# Redesigning the interface of a minibinder against NusG

The starting design was a helical minibinder of 66 residues, set against the transcription termination/antitermination protein NusG from Spirochaetota.

Target sequence: MARSWYILQTYSGYEQKIQRTLATMLTEQKLDSNIVFQVKVPMEEVVEISNGKKHVRNNLILPGYIMIEMDLPQIGWKNTCSLIRRVQGVTGFVGVKPSEKPRPISTDEAKNILQMAGELKGEKQVRIKQNFEVGETVKITEGPFATFSGAIEDINTEKNKLRVNVQIFGRATPVEVDVLQVEKI

Starting binder sequence: SAEAGRRLFERVYLEVERRGFKEREALRRYFREVYEEVSEGMPLISQIRLKRSLEELFEFAWRPFQ

Predicted structure:
Amino acid sequence: MARSWYILQTYSGYEQKIQRTLATMLTEQKLDSNIVFQVKVPMEEVVEISNGKKHVRNNLILPGYIMIEMDLPQIGWKNTCSLIRRVQGVTGFVGVKPSEKPRPISTDEAKNILQMAGELKGEKQVRIKQNFEVGETVKITEGPFATFSGAIEDINTEKNKLRVNVQIFGRATPVEVDVLQVEKI
Amino acid sequence: SAEAGRRLFERVYLEVERRGFKEREALRRYFREVYEEVSEGMPLISQIRLKRSLEELFEFAWRPFQ
Repeated sequence: MARSWYILQTYSGYEQKIQRTLATMLTEQKLDSNIVFQVKVPMEEVVEISNGKKHVRNNLILPGYIMIEMDLPQIGWKNTCSLIRRVQGVTGFVGVKPSEKPRPISTDEAKNILQMAGELKGEKQVRIKQNFEVGETVKITEGPFATFSGAIEDINTEKNKLRVNVQIFGRATPVEVDVLQVEKI
Repeated sequence: SAEAGRRLFERVYLEVERRGFKEREALRRYFREVYEEVSEGMPLISQIRLKRSLEELFEFAWRPFQ
């Protein structure tokens, strides 16, 4: 009983459509229900306050990826994986070539993502989208510029981007980051 | 991992500055090499996040109007 979670790479924007297609293939018995058990698109809540009003929306935790719970047999795994790969928008399994048996994610990684999404009992992750003004000092918390701090130089509200002027080796360097990747100091 | 991430950023930043890449594909090849080196042995979710981080850094490093 080696049920494990696997990561499927998809075109951006196809995650939920693929999840529904795979779920339908399970109910129609086109996928073996002794091999494939669940298909999840993990989502987190984002809360934003605009003009005194609270808005709640869902963001993908893993944009361009979905999670599939499977018990892949040592012999015959290719049949199931081939059917999954043929779904429109699927580009492949993470970490392997098409000729290789997919490698599962660790139990701890799977548990963490599913808890963040509210799919398991535990602390659900809710993000708060803050309002910013030019000149405010922020710390970058995610991405390649994590740990750097600086003043907001420009705000693109349409794209949810900030241009933050950070010090890199003593040079003032503007970097572009997502509004969710910073926190006010 | 925040300390490890910062050290990787600083290493890559300095190497890109030193080499002065003139072609986009040469810079992309360098970032691919960094990914392959650093991702070895990582859990898959960590690999996904590293790849995304390096892609963002690549786009930052390759500014078409610099």

The binder engaged two patches. At one, Leu44, Ile45 and Ile48 near the start of its helix 3 met a largely nonpolar surface that included target Ile7, Tyr65, Val94 and Ile105. At the other, helix 1 and the later turns of helix 3 covered target Pro144, Phe145, Phe148, Ile168 and Phe169.

All structures and outcomes here were computed from models of the interface, not measured. Each step altered the best design so far.

## Step 1: Q47F

Introducing Q47F in helix 3 sharply decreased predicted affinity. Binder Gln47 had only grazed target Arg103, whereas the phenylalanine rested against target Val94, and neighbouring binder residues gained contacts too. These contacts did not explain the loss, and the change was discarded.

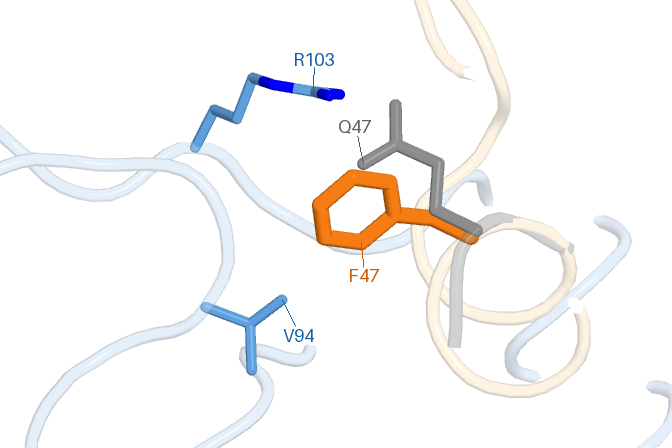
Q47F near target Val94 and Arg103, with the old side chain gray, the new one orange and target residues blue. Each close-up shows one of several predicted models, with close polar atoms joined by dashes; the text counts only contacts that most of the models share.

## Step 2: L14F and I45Q

With L14F in helix 1 and I45Q in helix 3, the variant came out far behind in the prediction and could not be placed reliably. Binder Leu14 had touched target Phe169, while Ile45 had nestled among target Ile7, Leu62, Ile105 and Glu109. A polar amide probably suited that mostly oily site poorly, though the larger ring at position 14 may also have interfered. Neither change was kept.

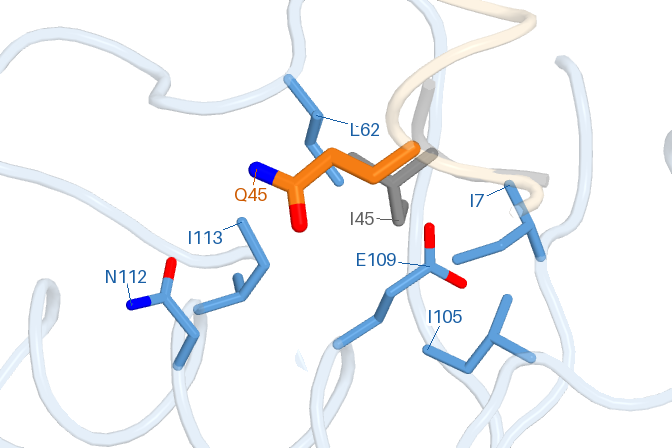
I45Q, overlaid on the earlier pose, among target Ile7, Leu62, Ile105 and Glu109.

## Step 3: Q47E and R52M

The helix 3 changes Q47E and R52M greatly decreased predicted affinity and were dropped. Methionine could not reproduce the hydrogen bond from binder Arg52 to the backbone of target Pro63, and glutamate added a negative charge where Gln47 had skimmed target Arg103. With no dependable binding arrangement, the cause remained uncertain.

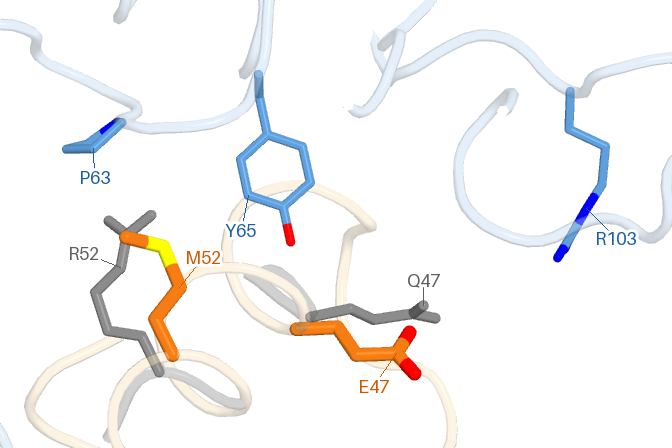
R52M and Q47E with target Pro63, Tyr65 and Arg103.

## Step 4: Y13F and L14Q

Pairing Y13F with L14Q in helix 1 left the variant behind in the prediction. Binder Tyr13 had contacted target Ile168 and Phe169, but Phe13 reached only the latter, and Gln14 lost the leucine's hold on Phe169. Thinner coverage of this hydrophobic patch was a plausible cause. The starting design remained in place.

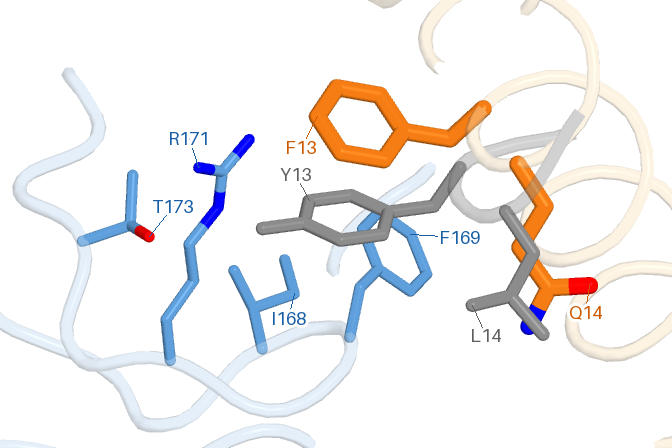
Y13F and L14Q beside target Ile168 and Phe169.

## Step 5: S53F

The single change S53F, in helix 3, increased predicted affinity. Binder Ser53 had met only target Pro144, while the phenylalanine spread across both Gly143 and Pro144. Glycine leaves its backbone exposed and proline offers a nonpolar ring, so this loop probably made a good seat for an aromatic side chain.

Binder Phe9 also reached target Pro144, although Ile45 lost contact with target Leu62 and Leu57 with target Phe145. S53F was carried forward.

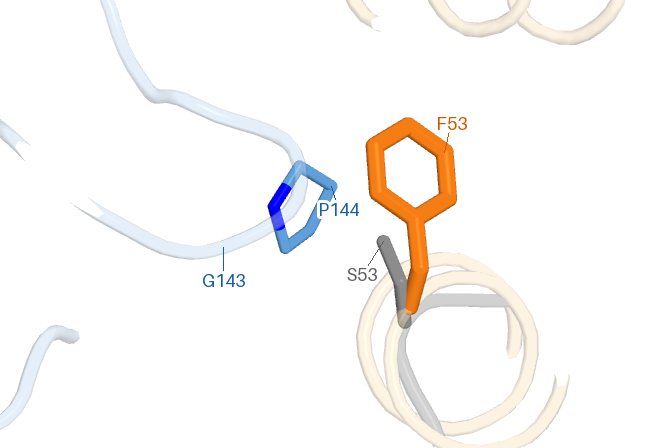
S53F beside target Gly143 and Pro144.

## Step 6: R52P and E56Y

Predicted affinity decreased steeply with R52P and E56Y, both in helix 3. Binder Tyr56 kept the glutamate's contact with target Pro144, added Phe145 and hydrogen-bonded to the backbone of Glu176. Binder Pro52, however, lost the arginine's by now faint contact with target Ile61, Leu62 and Pro63. Proline lacks the backbone NH that a helix relies on, so its cost may have outweighed the new contacts. Both changes were discarded.

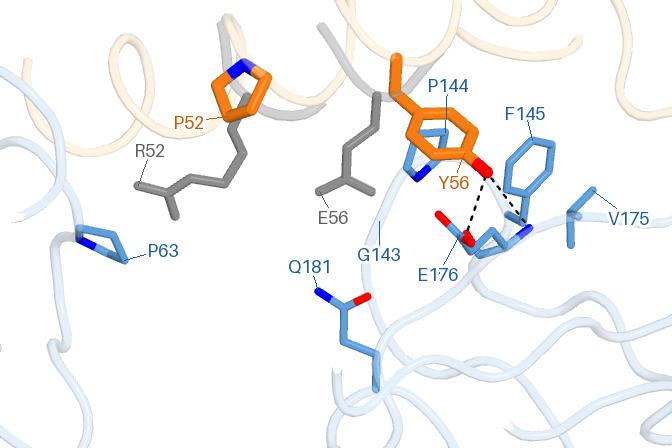
E56Y and R52P with target Pro63, Pro144, Phe145 and Glu176.

## Step 7: F9E, K51L and R52F

The combination of F9E in helix 1 with K51L and R52F in helix 3 came out far behind in the prediction and was set aside. Binder Phe9 had been surrounded by target Pro144, Phe145, Phe148 and Ile168, whereas Lys51 and Arg52 had made only glancing contacts. Placing a charge in that nonpolar cluster was the likeliest problem, but the variant had no trustworthy pose and the changes were not separated.

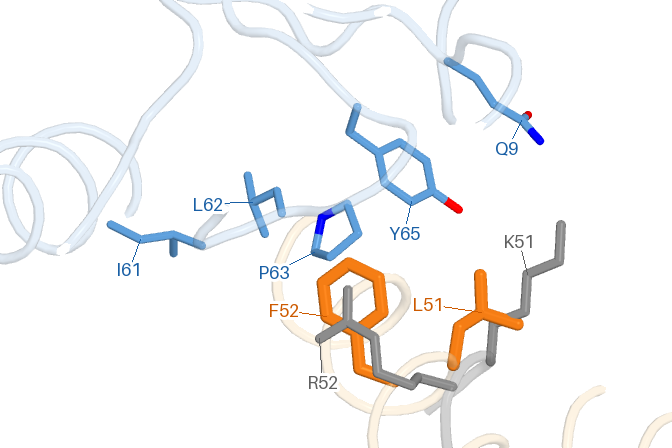
R52F and K51L near target Gln9, Leu62, Pro63 and Tyr65.

## Step 8: Y13F, L14V and R63I

A large decrease in predicted affinity followed Y13F and L14V in helix 1 together with R63I in helix 3. Binder positions 13 and 14 kept their partners, but Ile63 lost the arginine's hydrogen bond to the backbone of target Pro174. That bond may have mattered, as may the tyrosine hydroxyl or the leucine's longer reach. None of the changes was retained.

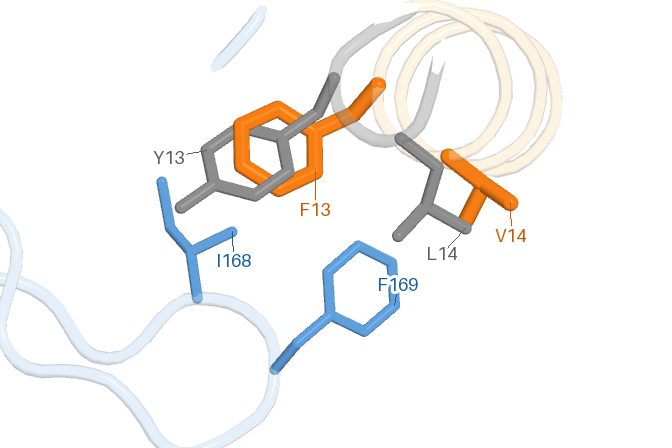
Y13F and L14V beside target Ile168 and Phe169.

## Step 9: I48Q, R52V and R63I

Changing helix 3 with I48Q, R52V and R63I put the variant far behind in the prediction, with its placement unresolved. Binder Ile48 had lain against target Tyr65 and Val94, a surface probably less welcoming to glutamine. The other changes removed the arginines near target Pro63 and Pro174 and introduced beta-branched residues, which generally favor helices less. Any of these could have contributed, and all were dropped.

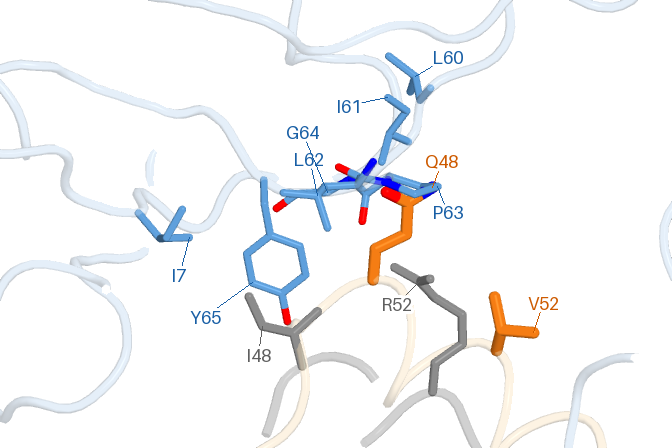
I48Q and R52V, overlaid on the earlier pose, near target Ile7, Leu62, Pro63 and Tyr65.

## Step 10: A2P

At the start of helix 1, A2P left predicted affinity essentially unchanged. Alanine and proline alike only brushed target Thr147. A helix's first turn usually accommodates proline, which may explain the tolerance. The change was not adopted at this step.

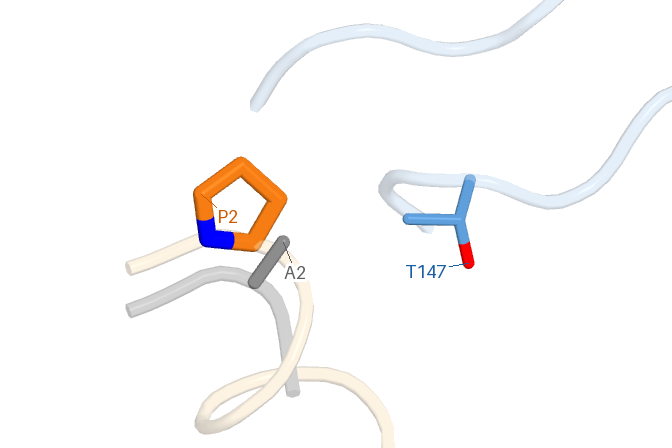
A2P near target Thr147.

## Step 11: L44Q and R52F

The variant bearing L44Q and R52F in helix 3 came out ahead in the prediction. Binder Gln44 preserved the leucine's contacts with target Val94 and Ile105 and added a hydrogen bond to the backbone of Arg103. Binder Phe52 settled against target Leu62, Pro63 and Tyr65, a largely nonpolar surface that plausibly suited a ring better than the loosely engaged arginine. This step alone could not divide the credit, and both changes joined S53F.

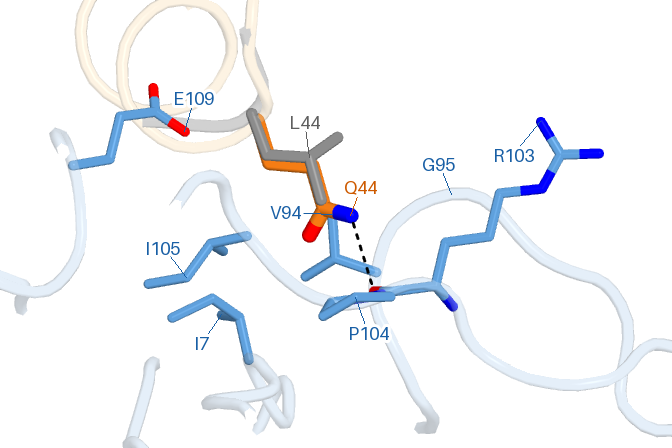
L44Q among target Val94, Arg103, Pro104 and Ile105.

## Step 12: L14E and I45L

Together, L14E in helix 1 and I45L in helix 3 strongly decreased predicted affinity. Binder Glu14 still touched target Phe169, but brought a charge to its nonpolar ring. Binder Leu45 kept the backbone hydrogen bond to target Glu109 and reached Ile113, yet lost Ile7 and Ile105. Even this shift in branching apparently altered the fit, although either change could have caused the decrease. Neither was kept.

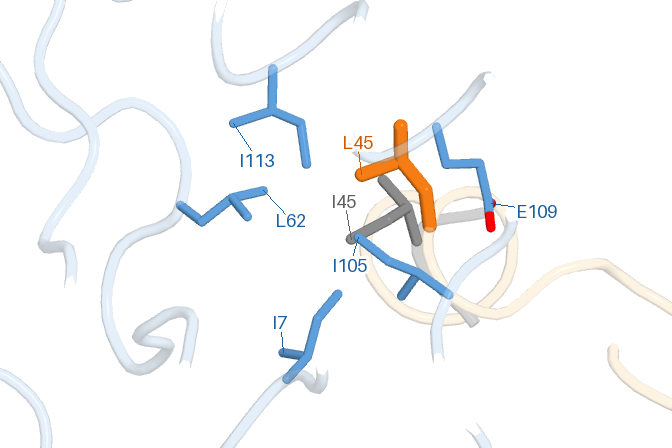
I45L among target Ile7, Ile105, Glu109 and Ile113.

## Step 13: M42L

M42L, in the loop before helix 3, came out about level in the prediction. Neither side chain made lasting contact with the target. A new hydrogen bond from binder Gln44 to the backbone of target Pro104 brought no evident benefit, and Met42 stayed.

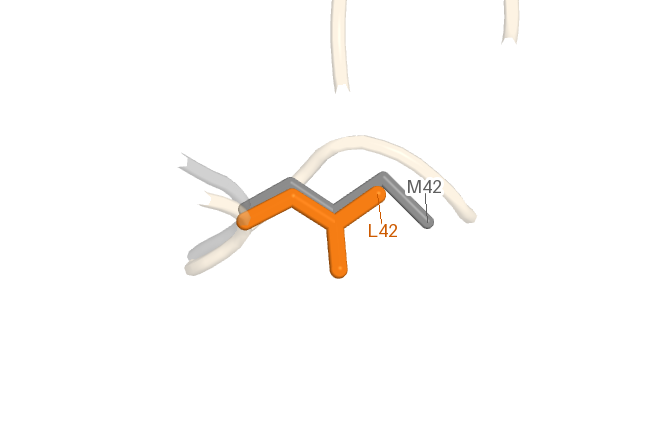
M42L, with no target residue close enough to be drawn.

## Step 14: S46Y, F53N and E56W

Predicted affinity decreased greatly when helix 3 received S46Y, F53N and E56W, and no convincing pose emerged. Asparagine removed the ring that had covered target Gly143 and Pro144. Bulky aromatics also replaced binder Ser46, which had skirted target Glu109, and Glu56, which had rested on target Pro144. Lost packing and crowding were both possible causes, and the variant was abandoned.

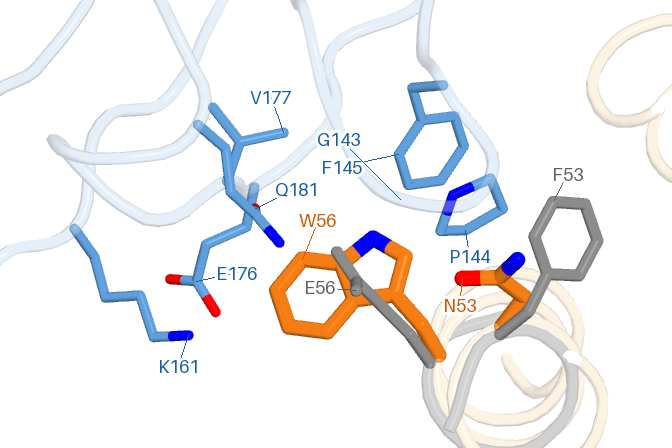
E56W and F53N, overlaid on the earlier pose, near target Gly143, Pro144, Phe145 and Glu176.

## Step 15: A2P, R49Y and P64V

Combining A2P in helix 1 with R49Y and P64V in helix 3 increased predicted affinity. Binder Arg49 had lightly touched target Ile61, Ile113 and Met116, whereas Tyr49 sat against Leu62. Binder Val64 just reached target Thr173, which the proline had not, and Pro2 still grazed target Thr147. Elsewhere, binder Glu56 gained contact with target Phe145, and Phe60 with target Ile168.

Because A2P alone had been neutral earlier, the gain more likely came from the tyrosine's packing, the removal of a proline from helix 3, or both. All three changes were carried forward.

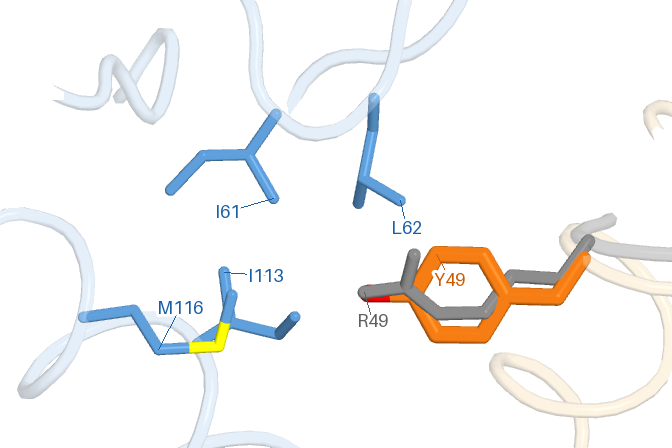
R49Y among target Ile61, Leu62, Ile113 and Met116.

## Step 16: Q44L

Restoring leucine in helix 3 with Q44L left predicted affinity about the same. Contacts with target Val94 and Ile105 survived, while the hydrogen bonds to target Arg103, Pro104 and Glu109 disappeared, along with some packing by binder Pro43, Glu56 and Phe60. Those bonds therefore seemed to offer little net advantage, suggesting that R52F had supplied most of the gain in step 11. Gln44 was retained.

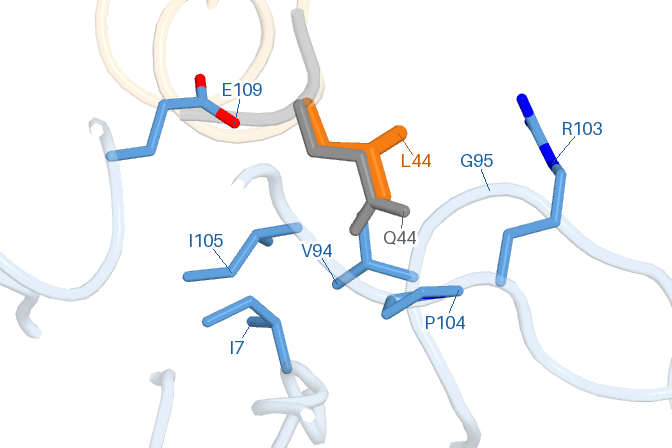
Q44L among target Val94, Arg103, Pro104, Ile105 and Glu109.

## The resulting design

The best design overall came from step 15 and carried A2P, L44Q, R49Y, R52F, S53F and P64V. It came out far ahead of the starting design in the prediction, with a confidently modelled interface.

Final binder sequence: SPEAGRRLFERVYLEVERRGFKEREALRRYFREVYEEVSEGMPQISQIYLKFFLEELFEFAWRVFQ

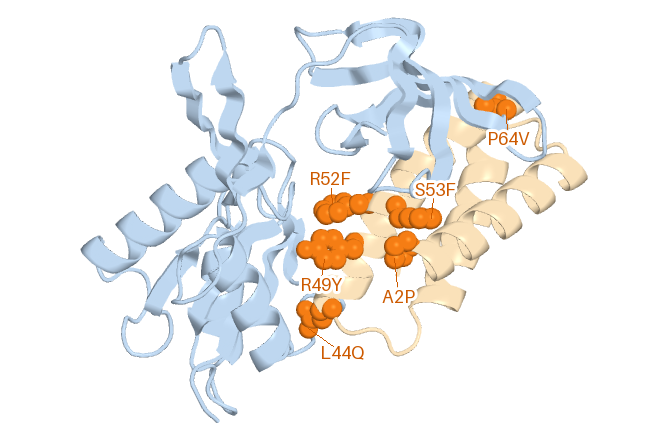
The whole final complex, with the target pale blue, the binder pale orange and side chains that differ from the start as orange spheres.

## What this target wants from a binder

The predictions favored nonpolar coverage of both patches. At the first, they favored binder Ile45 against target Ile7, Ile105 and Ile113, with its backbone bonded to Glu109, and binder Ile48 against target Tyr65. Aromatic rings at binder positions 49 and 52, around target Leu62, accompanied gains, while position 44 accepted either leucine or glutamine.

At the second patch, the clearest preference was for binder Phe53 over target Gly143 and Pro144. Binder Phe9, Tyr13, Leu14 and Phe60 covered the hydrophobic surface around target Phe145, Ile168 and Phe169. Binder Arg6 hydrogen-bonded to target Thr147 and Glu17 formed a salt bridge with target Arg171, though neither was tested.

The predictions disfavored phenylalanine at binder position 47. They also disfavored variants with polar or charged replacements at positions 9, 14, 45, 48 or 53, leucine at 45, proline at 52 or isoleucine at 63, although these were only tried alongside other changes. Extra contacts alone did not ensure higher predicted affinity: the gains came with new rings on lightly covered nonpolar surface, while the existing hydrophobic anchors were largely preserved.